User: I have an 87-residue minibinder aimed at a restriction endonuclease type IV Mrr domain-containing protein from Chloroflexota.
The target sequence is: MPSTRELCQLARQAGYEVIGEQQIRTNRWLLTLRDAEHAELLVLVQARRLVVAADVQDLAELVQLRRASRGILLVYGGTFSPAAQRTLAELPGAPLQLCGALPPAAPPAPDERIKVVAPHPIG
The starting binder sequence is: GRVVSEAEARRLLREAIEEFLEDERENAAERRRRTQAFFRDLEAEARRRGDALDPEALARLRRSFAPPEGFYAEVQPDLFEEVRREQ

Modelled complex:
């Protein structure tokens, strides 16, 4: 089970700015992030074995009510039900993604050699 | 995102219900506090923006965030009651 701090660190490592975080349940968080284009997005984190259609609907409604640019439903250590995928495909409105890991906020830079731990990284 | 069969989804839903019931046993008061704070903040932000919140969406969110008896029981009532009885 991740901590709120670990989730915020994962978001920062993916390149997002963390504007806010709220833990809703032991296994559920809402993160408010800003991407590389300064657009605000919501990430609903479910640390559960199965993410269901209602979770997709929750995110869709939160994105609309909060006027976010988009939303990500992040399953942490689980999978999405077939009904969740169908619900996503049939929802009109704001862009939503179902993810097992946060996508990079911007395209990753060309791979710097692992020699970053060496004395003279080539950047 | 991997998609699972309906049979696997039912098994995993049972596990999600078990996790919820354990969380309720251990953390119900904290969860209720966090839920109240969440909706208070959501409505306060809407007021600051001058937004009218869709009351149907808000009501559905409140049901989804409350103890999911209504949600999980509505989706698979027999399974929810079976798992609860086993607890």
């Amino acid at each position: 089970m991740p901590s709120t701090r670990e989730l915020c660190q994962l978001a920062r490592q993916a390149g997002y700015e963390v504007i806010g975080e709220q833990q809703i349940r032991t296994n559920r968080w809402l993160l408010t992030l800003r991407d590389a284009e300064h657009a605000e997005l919501l990430v609903l984190v479910q640390a559960r074995r199965l993410v269901v259609a209602a979770d997709v609907q929750d995110l869709a409604e939160l994105v609309q009510l909060r006027r976010a640019s988009r939303g990500i439903l992040l399953v942490y250590g689980g999978t999405f039900s077939p009904a969740a995928q169908r619900t996503l495909a049939e929802l009109p409105g704001a862009p939503l993604q179902l993810c097992g890991a946060l996508p990079p906020a911007a395209p990753p830079a060309p791979d710097e050699r692992i020699k970053v731990v060496a004395p003279h990284p080539i950047g | 995102g991997r998609v699972v069969s309906e049979a696997e989804a039912r098994r995993l839903l049972r596990e999600a219900i078990e996790e919820f019931l354990e969380d309720e046993r251990e953390n119900a008061a904290e969860r209720r506090r966090r839920t109240q704070a969440f909706f208070r903040d959501l409505e306060a932000e809407a007021r600051r923006r001058g937004d009218a919140l869709d009351p149907e969406a808000l009501a559905r969110l409140r049901r989804s965030f409350a103890p999911p008896e209504g949600f999980y029981a509505e989706v698979q009532p027999d399974l929810f009651e079976e798992v609860r009885r086993e607890q």
How does the starting design sit?

Reply: Everything here, the structures and the effects on binding alike, is computed rather than measured, so whether any design really binds is unknown. In the model, the binder's long first helix runs across the target. Its Phe38 sits among the target's Gln22, Ile24, Leu30 and Leu62, while Glu15 forms a salt bridge with the target's Arg49. The binder's second helix brings Arg60, Leu61 and Phe65 to the target's Asp58, Glu61 and Ile24 region. The N-terminal loop lies by the target's Thr79, Phe80 and Pro82. This is the first template.

User: Would Arg2Trp/Ala16Arg/Arg34Tyr leave the binder binding the target any differently from the template?

Reply: No, the prediction is essentially no different, so the template stays. In the loop, Trp2 loses Arg2's packing on the target's Thr79 and backbone pairing with Phe80. On the first helix, Arg16 gains a salt bridge with the target's Asp55 but sits near Arg48, a like charge. Tyr34 keeps the packing on Gln23 and Ile24 without the hydrogen bond to Gln23. Gains and losses may offset each other, though the mutations can't be separated.

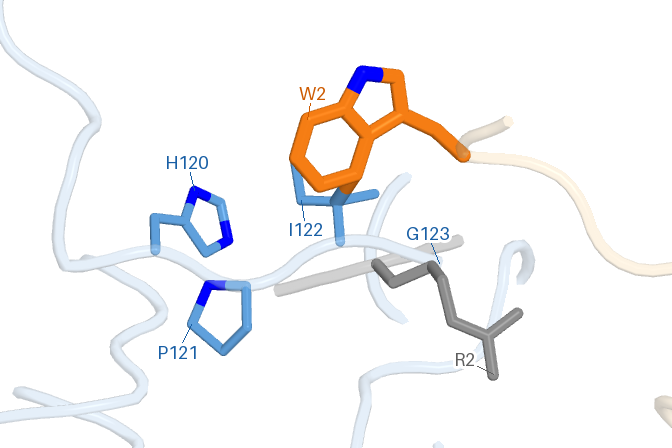
Arg2Trp, with the old side chain in gray, the new one in orange and the target's His120, Pro121, Ile122 and Gly123 in blue. In every panel, a dashed line is a polar contact in that particular model; the text follows the consensus of the predictions, so the two can differ.

User: True or false: compared with the template, Arg60Tyr on the second helix changes binding to the target very little.

Reply: False; binding is predicted to improve, and this design becomes the template. Arg60 makes salt bridges with the target's Asp58 and Glu61 and packs on Gln57. Tyr60 gives up those charge pairs, packs on all three residues and hydrogen-bonds to Asp58. An aromatic ring with a hydroxyl can plausibly serve this polar patch, but the contacts alone don't show why it should do better.

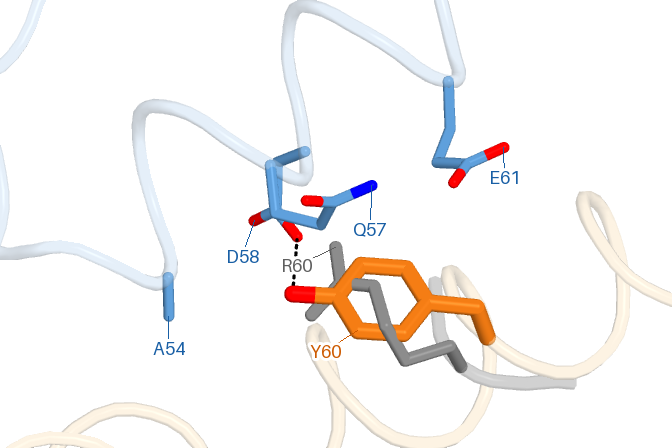
Arg60Tyr beside the target's Ala54, Gln57, Asp58 and Glu61.

User: In which direction does Val4Ala, in the N-terminal loop, push binding?

Reply: Upward, according to the prediction, and the mutation is carried forward. Val4 packs on the target's Thr79. Ala4 drops that contact, but its backbone now pairs with the backbone of Phe80. The smaller side chain may let the loop settle closer, though that is only a guess from size.

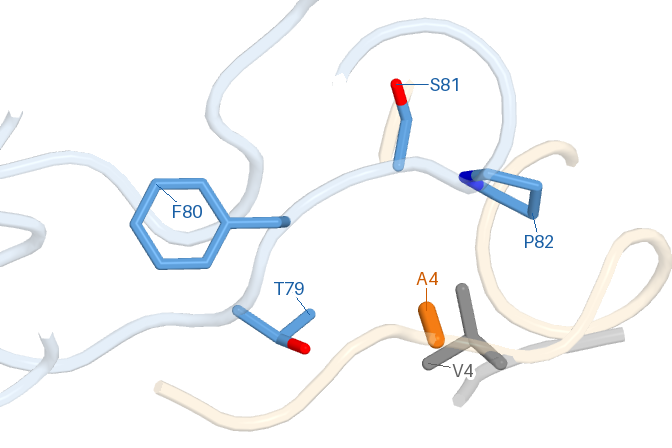
Val4Ala beside the target's Thr79, Phe80, Ser81 and Pro82.

User: What happens to affinity for the target when Ala16Asp/Arg31Asn/Tyr60Arg is introduced into the binder?

Reply: Predicted affinity rises, and this design becomes the template. On the first helix, Ala16 only packs on the target's Arg48; Asp16 adds a salt bridge with Arg49 and hydrogen bonds to the backbone of Arg49 and Leu50. Arg31 sits near the target's Arg25, a like charge, whereas Asn31 is neutral and hydrogen-bonds to Thr26. Position 60 returns to arginine, with a salt bridge to Glu61. Better charge matching is a likely reason, but no single mutation can take the credit.

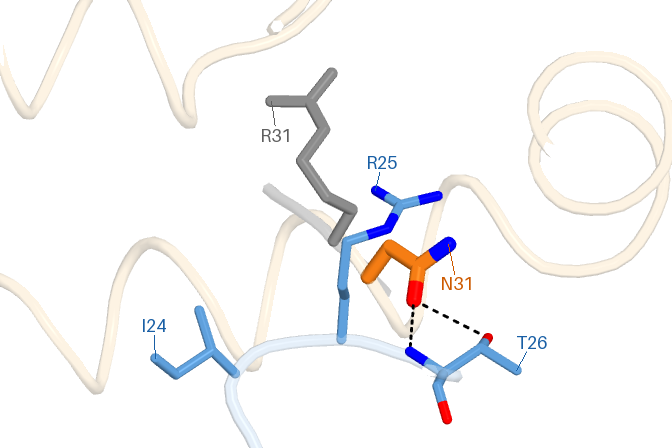
Arg31Asn beside the target's Ile24, Arg25 and Thr26.

User: In terms of binding, is the Asp23His/Asp51Phe/Leu53Phe variant an improvement or a regression over the template?

Reply: A regression, by prediction, so the template is kept. Asp23, on the first helix, has a salt bridge with the target's Arg25 and a hydrogen bond to Thr26; His23 has neither. In the loop between helices, Phe51 still packs on the target's Arg67 but loses Asp51's salt bridge, and Phe53 packs on Leu65 as Leu53 does. Losing negative charge beside arginines probably hurts, though the three changes are not isolated.

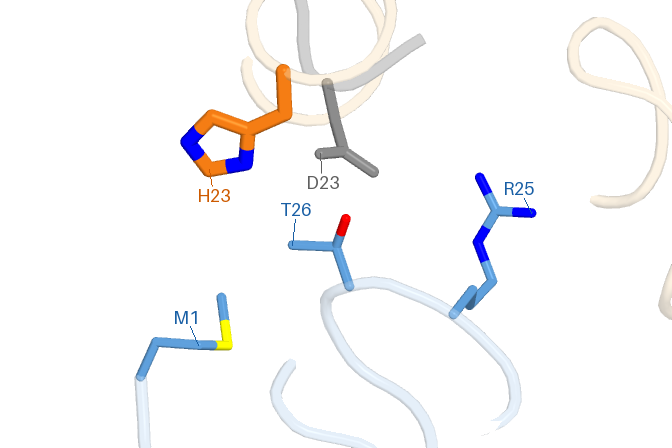
Asp23His beside the target's Met1, Arg25 and Thr26.

User: Would the Arg60Lys variant bind the target less well than the template?

Reply: No, about as well, the model suggests; the template doesn't change. Arg60's salt bridge with the target's Glu61 disappears, and Lys60 is left with only a marginal touch on Gln57. That charge pair therefore seems to contribute little here.

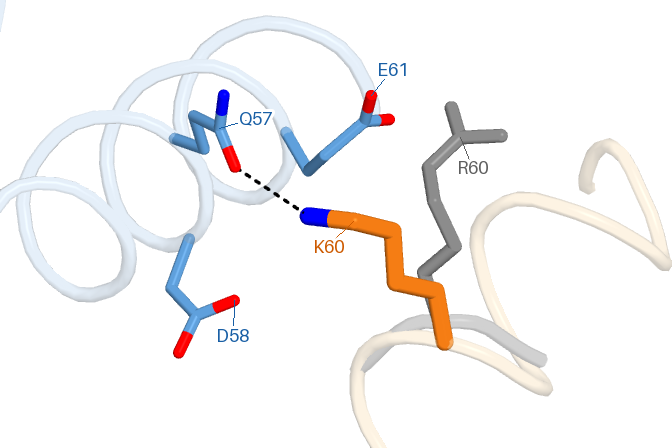
Arg60Lys beside the target's Gln57, Asp58 and Glu61.

User: Would Phe65Lys, also on the second helix, leave the binder binding the target any differently from the template?

Reply: Yes, more weakly, by prediction, and the template stands. Phe65 packs on the target's Ile24, Arg28 and Asp58. Lys65 gains a salt bridge with Asp58 but loses the packing on Ile24 and sits near Arg28, a like charge. The new charge pair apparently doesn't repay the lost hydrophobic contact.

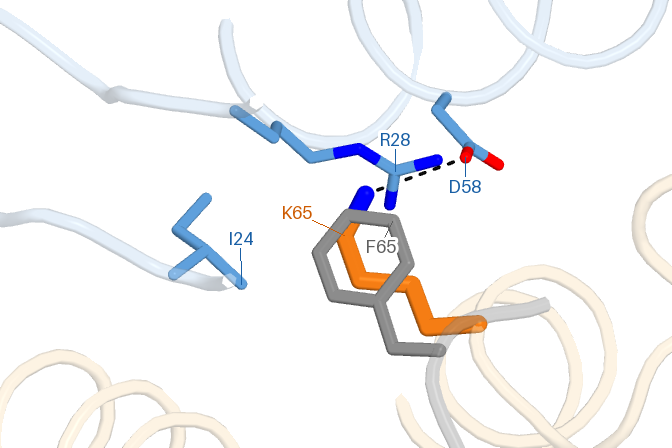
Phe65Lys beside the target's Ile24, Arg28 and Asp58.

User: True or false: compared with the template, Arg2Phe changes binding to the target very little.

Reply: True, as far as the prediction goes, so the template remains. Arg2 contributes backbone pairing with the target's Phe80. Phe2 keeps that and adds packing on Phe80, Leu98 and Cys99. The contacts look richer, yet they don't explain why no benefit follows.

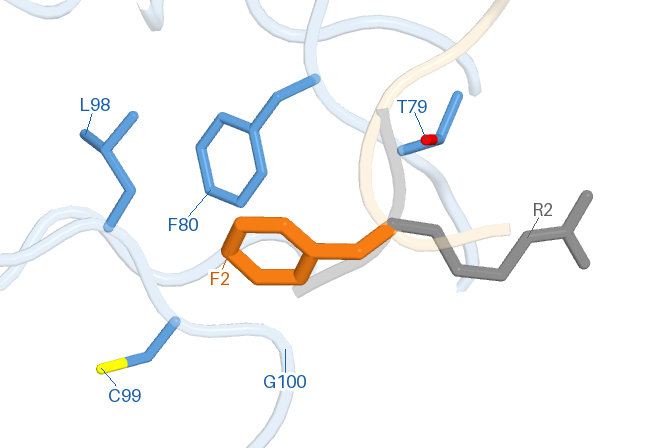
Arg2Phe beside the target's Thr79, Phe80, Leu98, Cys99 and Gly100.

User: In which direction does Arg34Val/Leu58Phe/Phe65His push binding?

Reply: Downward, in the prediction; the template is retained. Val34 keeps Arg34's packing on the target's Gln23 and Ile24 but not its hydrogen bond to Gln23. On the second helix, Phe58 merely grazes the target's Leu65, where Leu58 has no steady contact. His65 still packs on Ile24 and hydrogen-bonds to Arg28, but loses Phe65's packing on Arg28 and Asp58. A smaller, more polar ring may fill that spot less well, though the drop belongs to the set.

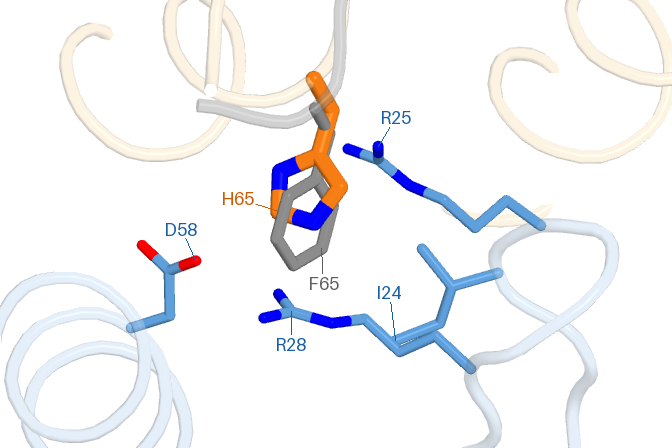
Phe65His beside the target's Ile24, Arg25, Arg28 and Asp58.

User: What happens to affinity for the target when Asp51Arg is introduced into the binder?

Reply: Affinity is predicted to hold steady, leaving the template in place. Asp51 forms a salt bridge with the target's Arg67. Arg51 puts a like charge there instead, yet still packs on Arg67 and hydrogen-bonds to the backbone of Arg66. That new bond may offset the lost charge pair.

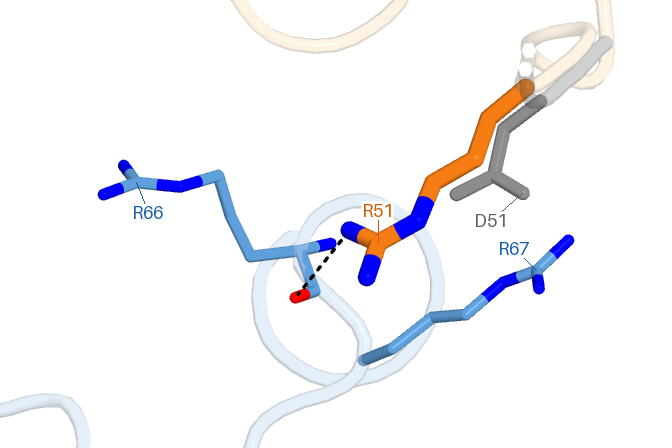
Asp51Arg beside the target's Arg66 and Arg67.

User: In terms of binding, is the Ala4Pro variant an improvement or a regression over the template?

Reply: Neither; it is predicted to perform on par, and the template holds. Ala4 pairs through its backbone with the target's Phe80. Pro4 loses that pairing, as does the neighbouring Arg2, but packs on Thr79 and Pro82. The added nonpolar contact may make up for the lost pairing.

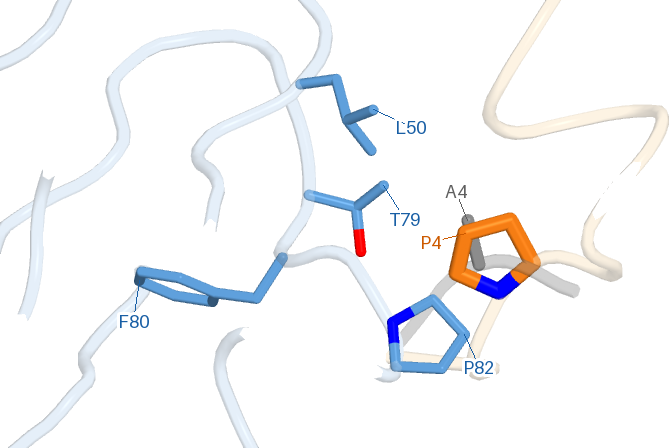
Ala4Pro beside the target's Leu50, Thr79, Phe80 and Pro82.

User: Would the Leu61Lys variant bind the target less well than the template?

Reply: Yes, less well, the prediction says, so the template carries on. Leu61 packs on the target's Asp58, Glu61 and Leu62 from the second helix. Lys61 keeps all three contacts and even adds salt bridges with Asp58 and Glu61. Elsewhere, however, the binder's Thr35 loses its backbone pairing with the target's Ile24, and Leu53 its packing on Leu65. A charged side chain is probably a poorer neighbour for Leu62.

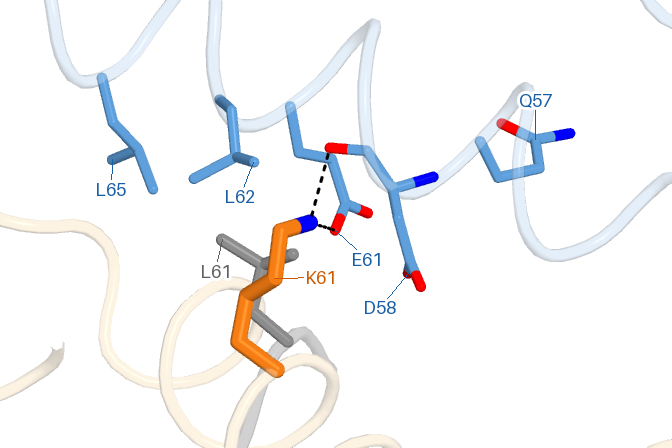
Leu61Lys beside the target's Gln57, Asp58, Glu61, Leu62 and Leu65.

User: Would Leu12Tyr, on the first helix, leave the binder binding the target any differently from the template?

Reply: No, essentially no differently in the model, and the template is unaltered. Leu12 and Tyr12 both pack on the target's Arg49 and Leu50. An aromatic ring seems able to stand in for the aliphatic side chain here.

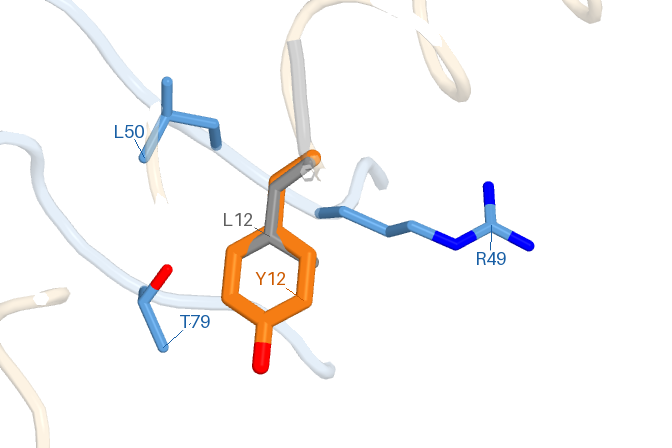
Leu12Tyr beside the target's Arg49, Leu50 and Thr79.

User: True or false: compared with the template, Ala57Leu changes binding to the target very little.

Reply: True, by prediction; the template stays put. On the second helix, Ala57 packs on the target's Leu65, and the larger Leu57 reaches Glu61 as well. The extra contact is with a charged residue, which may be why added nonpolar bulk brings no clear gain.

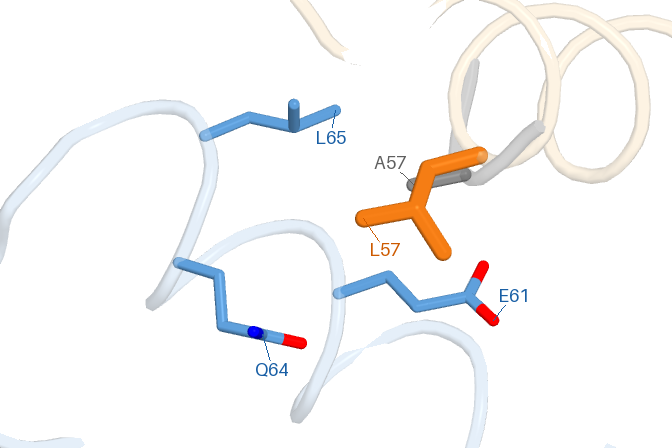
Ala57Leu beside the target's Glu61, Gln64 and Leu65.

User: In which direction does Phe38Ser push binding?

Reply: Sharply downward, in the prediction, so the template is untouched. Phe38 packs on the target's Gln22, Ile24, Leu30 and Leu62. Ser38 only grazes Gln22, Gln23 and Ile24, losing Leu30 and Leu62 altogether. A small polar side chain likely cannot replace a large aromatic one in this hydrophobic pocket.

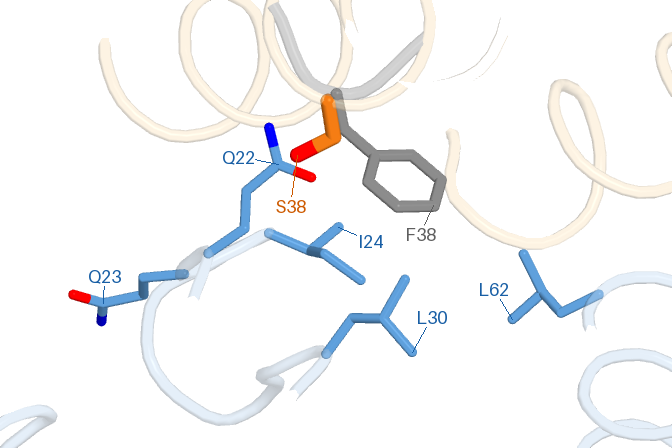
Phe38Ser beside the target's Gln22, Gln23, Ile24, Leu30 and Leu62.

User: What happens to affinity for the target when Ala4Val is introduced into the binder, restoring the original residue?

Reply: Affinity holds steady, by prediction, and the template keeps Ala4. Val4 makes only slight contact with the target's Thr79, Phe80 and Pro82, and the backbone pairing with Phe80 is gone. The advantage predicted earlier for alanine therefore seems to depend on the rest of the sequence.

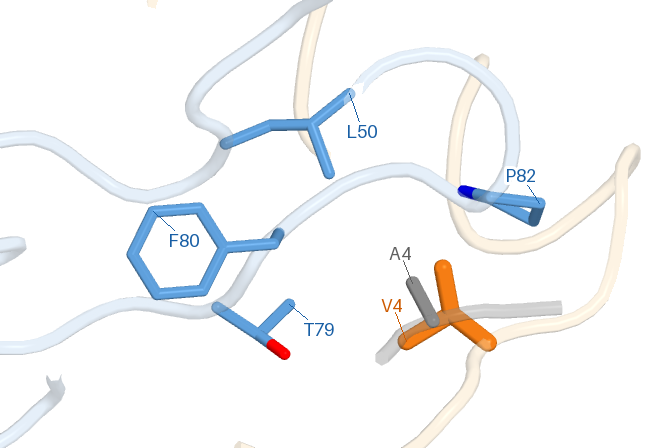
Ala4Val beside the target's Leu50, Thr79, Phe80 and Pro82.

User: In terms of binding, is the Val3Arg/Asp16Ala/Arg60Tyr variant an improvement or a regression over the template?

Reply: A regression, the prediction indicates, and the template survives. Arg3 loses Val3's packing on the target's Pro82. Ala16 packs on Leu50 but lacks Asp16's salt bridge with Arg49 and its hydrogen bonds to the backbone there. Tyr60 trades the salt bridge with Glu61 for packing on Gln57, Asp58 and Glu61. Losing the negative charge at position 16 is a plausible cause, but not an isolated one.

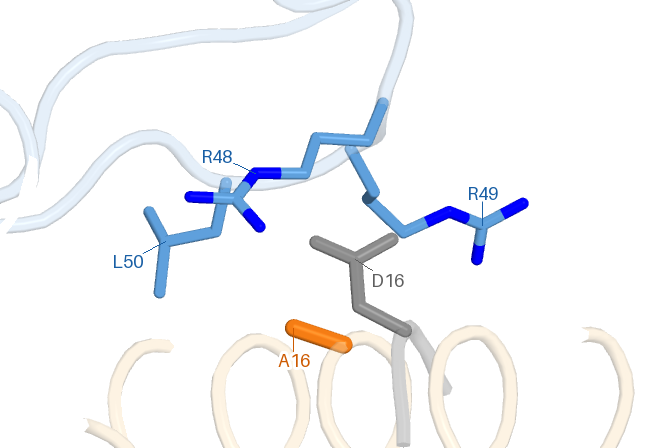
Asp16Ala beside the target's Arg48, Arg49 and Leu50.

User: Would the Val3Ile/Ala37Leu/Arg60Tyr variant bind the target less well than the template?

Reply: No, about as well, by prediction, so the template persists. Ile3 packs on the target's Pro82 just as Val3 does, and Leu37 grazes Gln22 no more firmly than Ala37. Tyr60 again swaps a salt bridge for packing. The nonpolar replacements are conservative, which fits the small net effect.

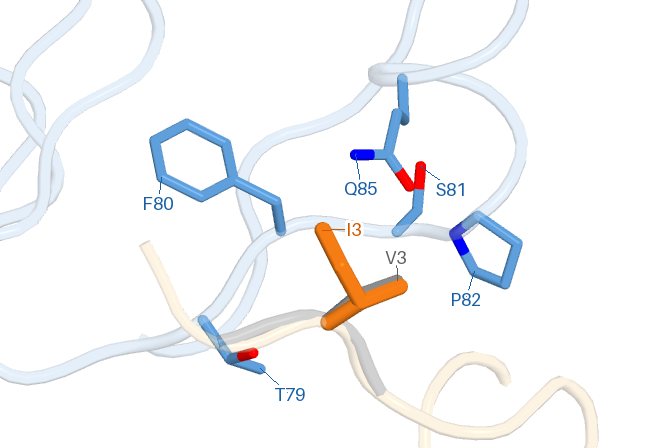
Val3Ile beside the target's Thr79, Phe80, Ser81, Pro82 and Gln85.

User: Would Glu24Phe, on the first helix, leave the binder binding the target any differently from the template?

Reply: Yes, far more weakly, according to the prediction, and the template remains. Glu24 forms a salt bridge with the target's Arg25. Phe24 cannot, and only grazes Gln23. The whole pose shifts, and the N-terminal loop loses its backbone pairing with Phe80. Removing the negative charge opposite Arg25 probably matters, though the shift makes local effects hard to separate.

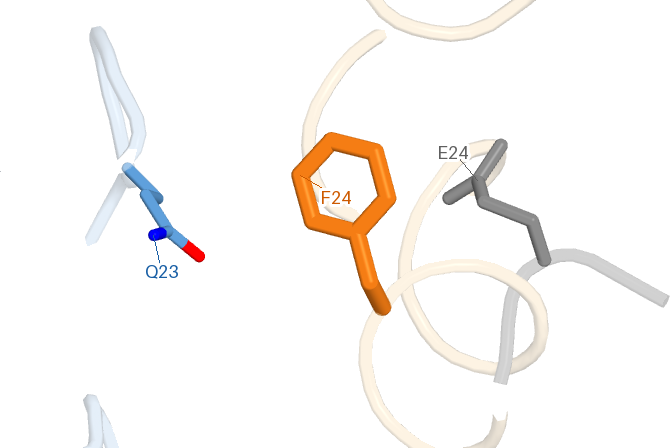
Glu24Phe beside the target's Gln23, with the old binder laid onto the new pose.

User: Which design comes out best overall?

Reply: The one that reached the template through Ala16Asp/Arg31Asn/Tyr60Arg. Relative to the start it carries Val4Ala, Ala16Asp and Arg31Asn, with arginine again at position 60, and it is predicted to bind far better than the start.
The final binder sequence is: GRVASEAEARRLLREDIEEFLEDERENAAENRRRTQAFFRDLEAEARRRGDALDPEALARLRRSFAPPEGFYAEVQPDLFEEVRREQ

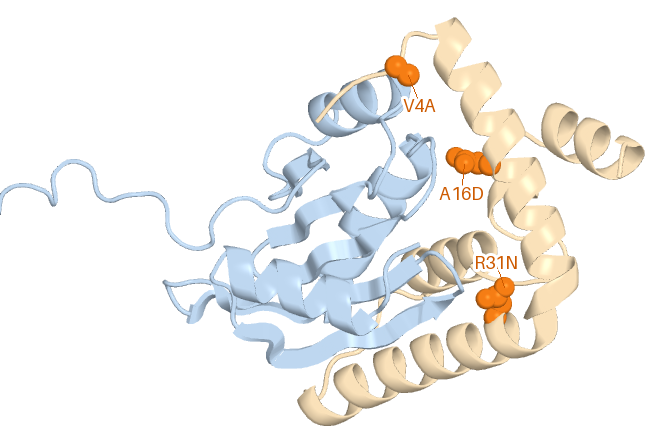
The whole final complex, with the target in pale blue, the binder in pale orange and the side chains that differ from the start as orange spheres.

User: So what does this target want from a binder?

Reply: The predictions favor a large aromatic at binder position 38, set among the target's Ile24, Leu30 and Leu62, and phenylalanine at 65, over Ile24. Position 61 favors a nonpolar side chain such as leucine; lysine there is predicted to be worse despite new salt bridges. Along the first helix, the target's arginines call for negative charge: Glu24 opposite Arg25 has the clearest support, while Asp16 near Arg49 and Asp23 near Arg25 rest on combined mutations. Asn31 also belongs to a favored set, but its own share is unknown.

Other positions look forgiving. Position 60 accepts arginine, lysine or tyrosine in the later template, position 12 leucine or tyrosine, and position 57 alanine or leucine. Position 4 tolerates alanine, valine or proline there, although alanine helped earlier. Position 51 even tolerates arginine, so the charge rule isn't absolute.

What to avoid, then, is a small polar residue at 38, lysine at 61 or 65, and the loss of Glu24. More contacts do not guarantee a better prediction, as Arg2Phe shows.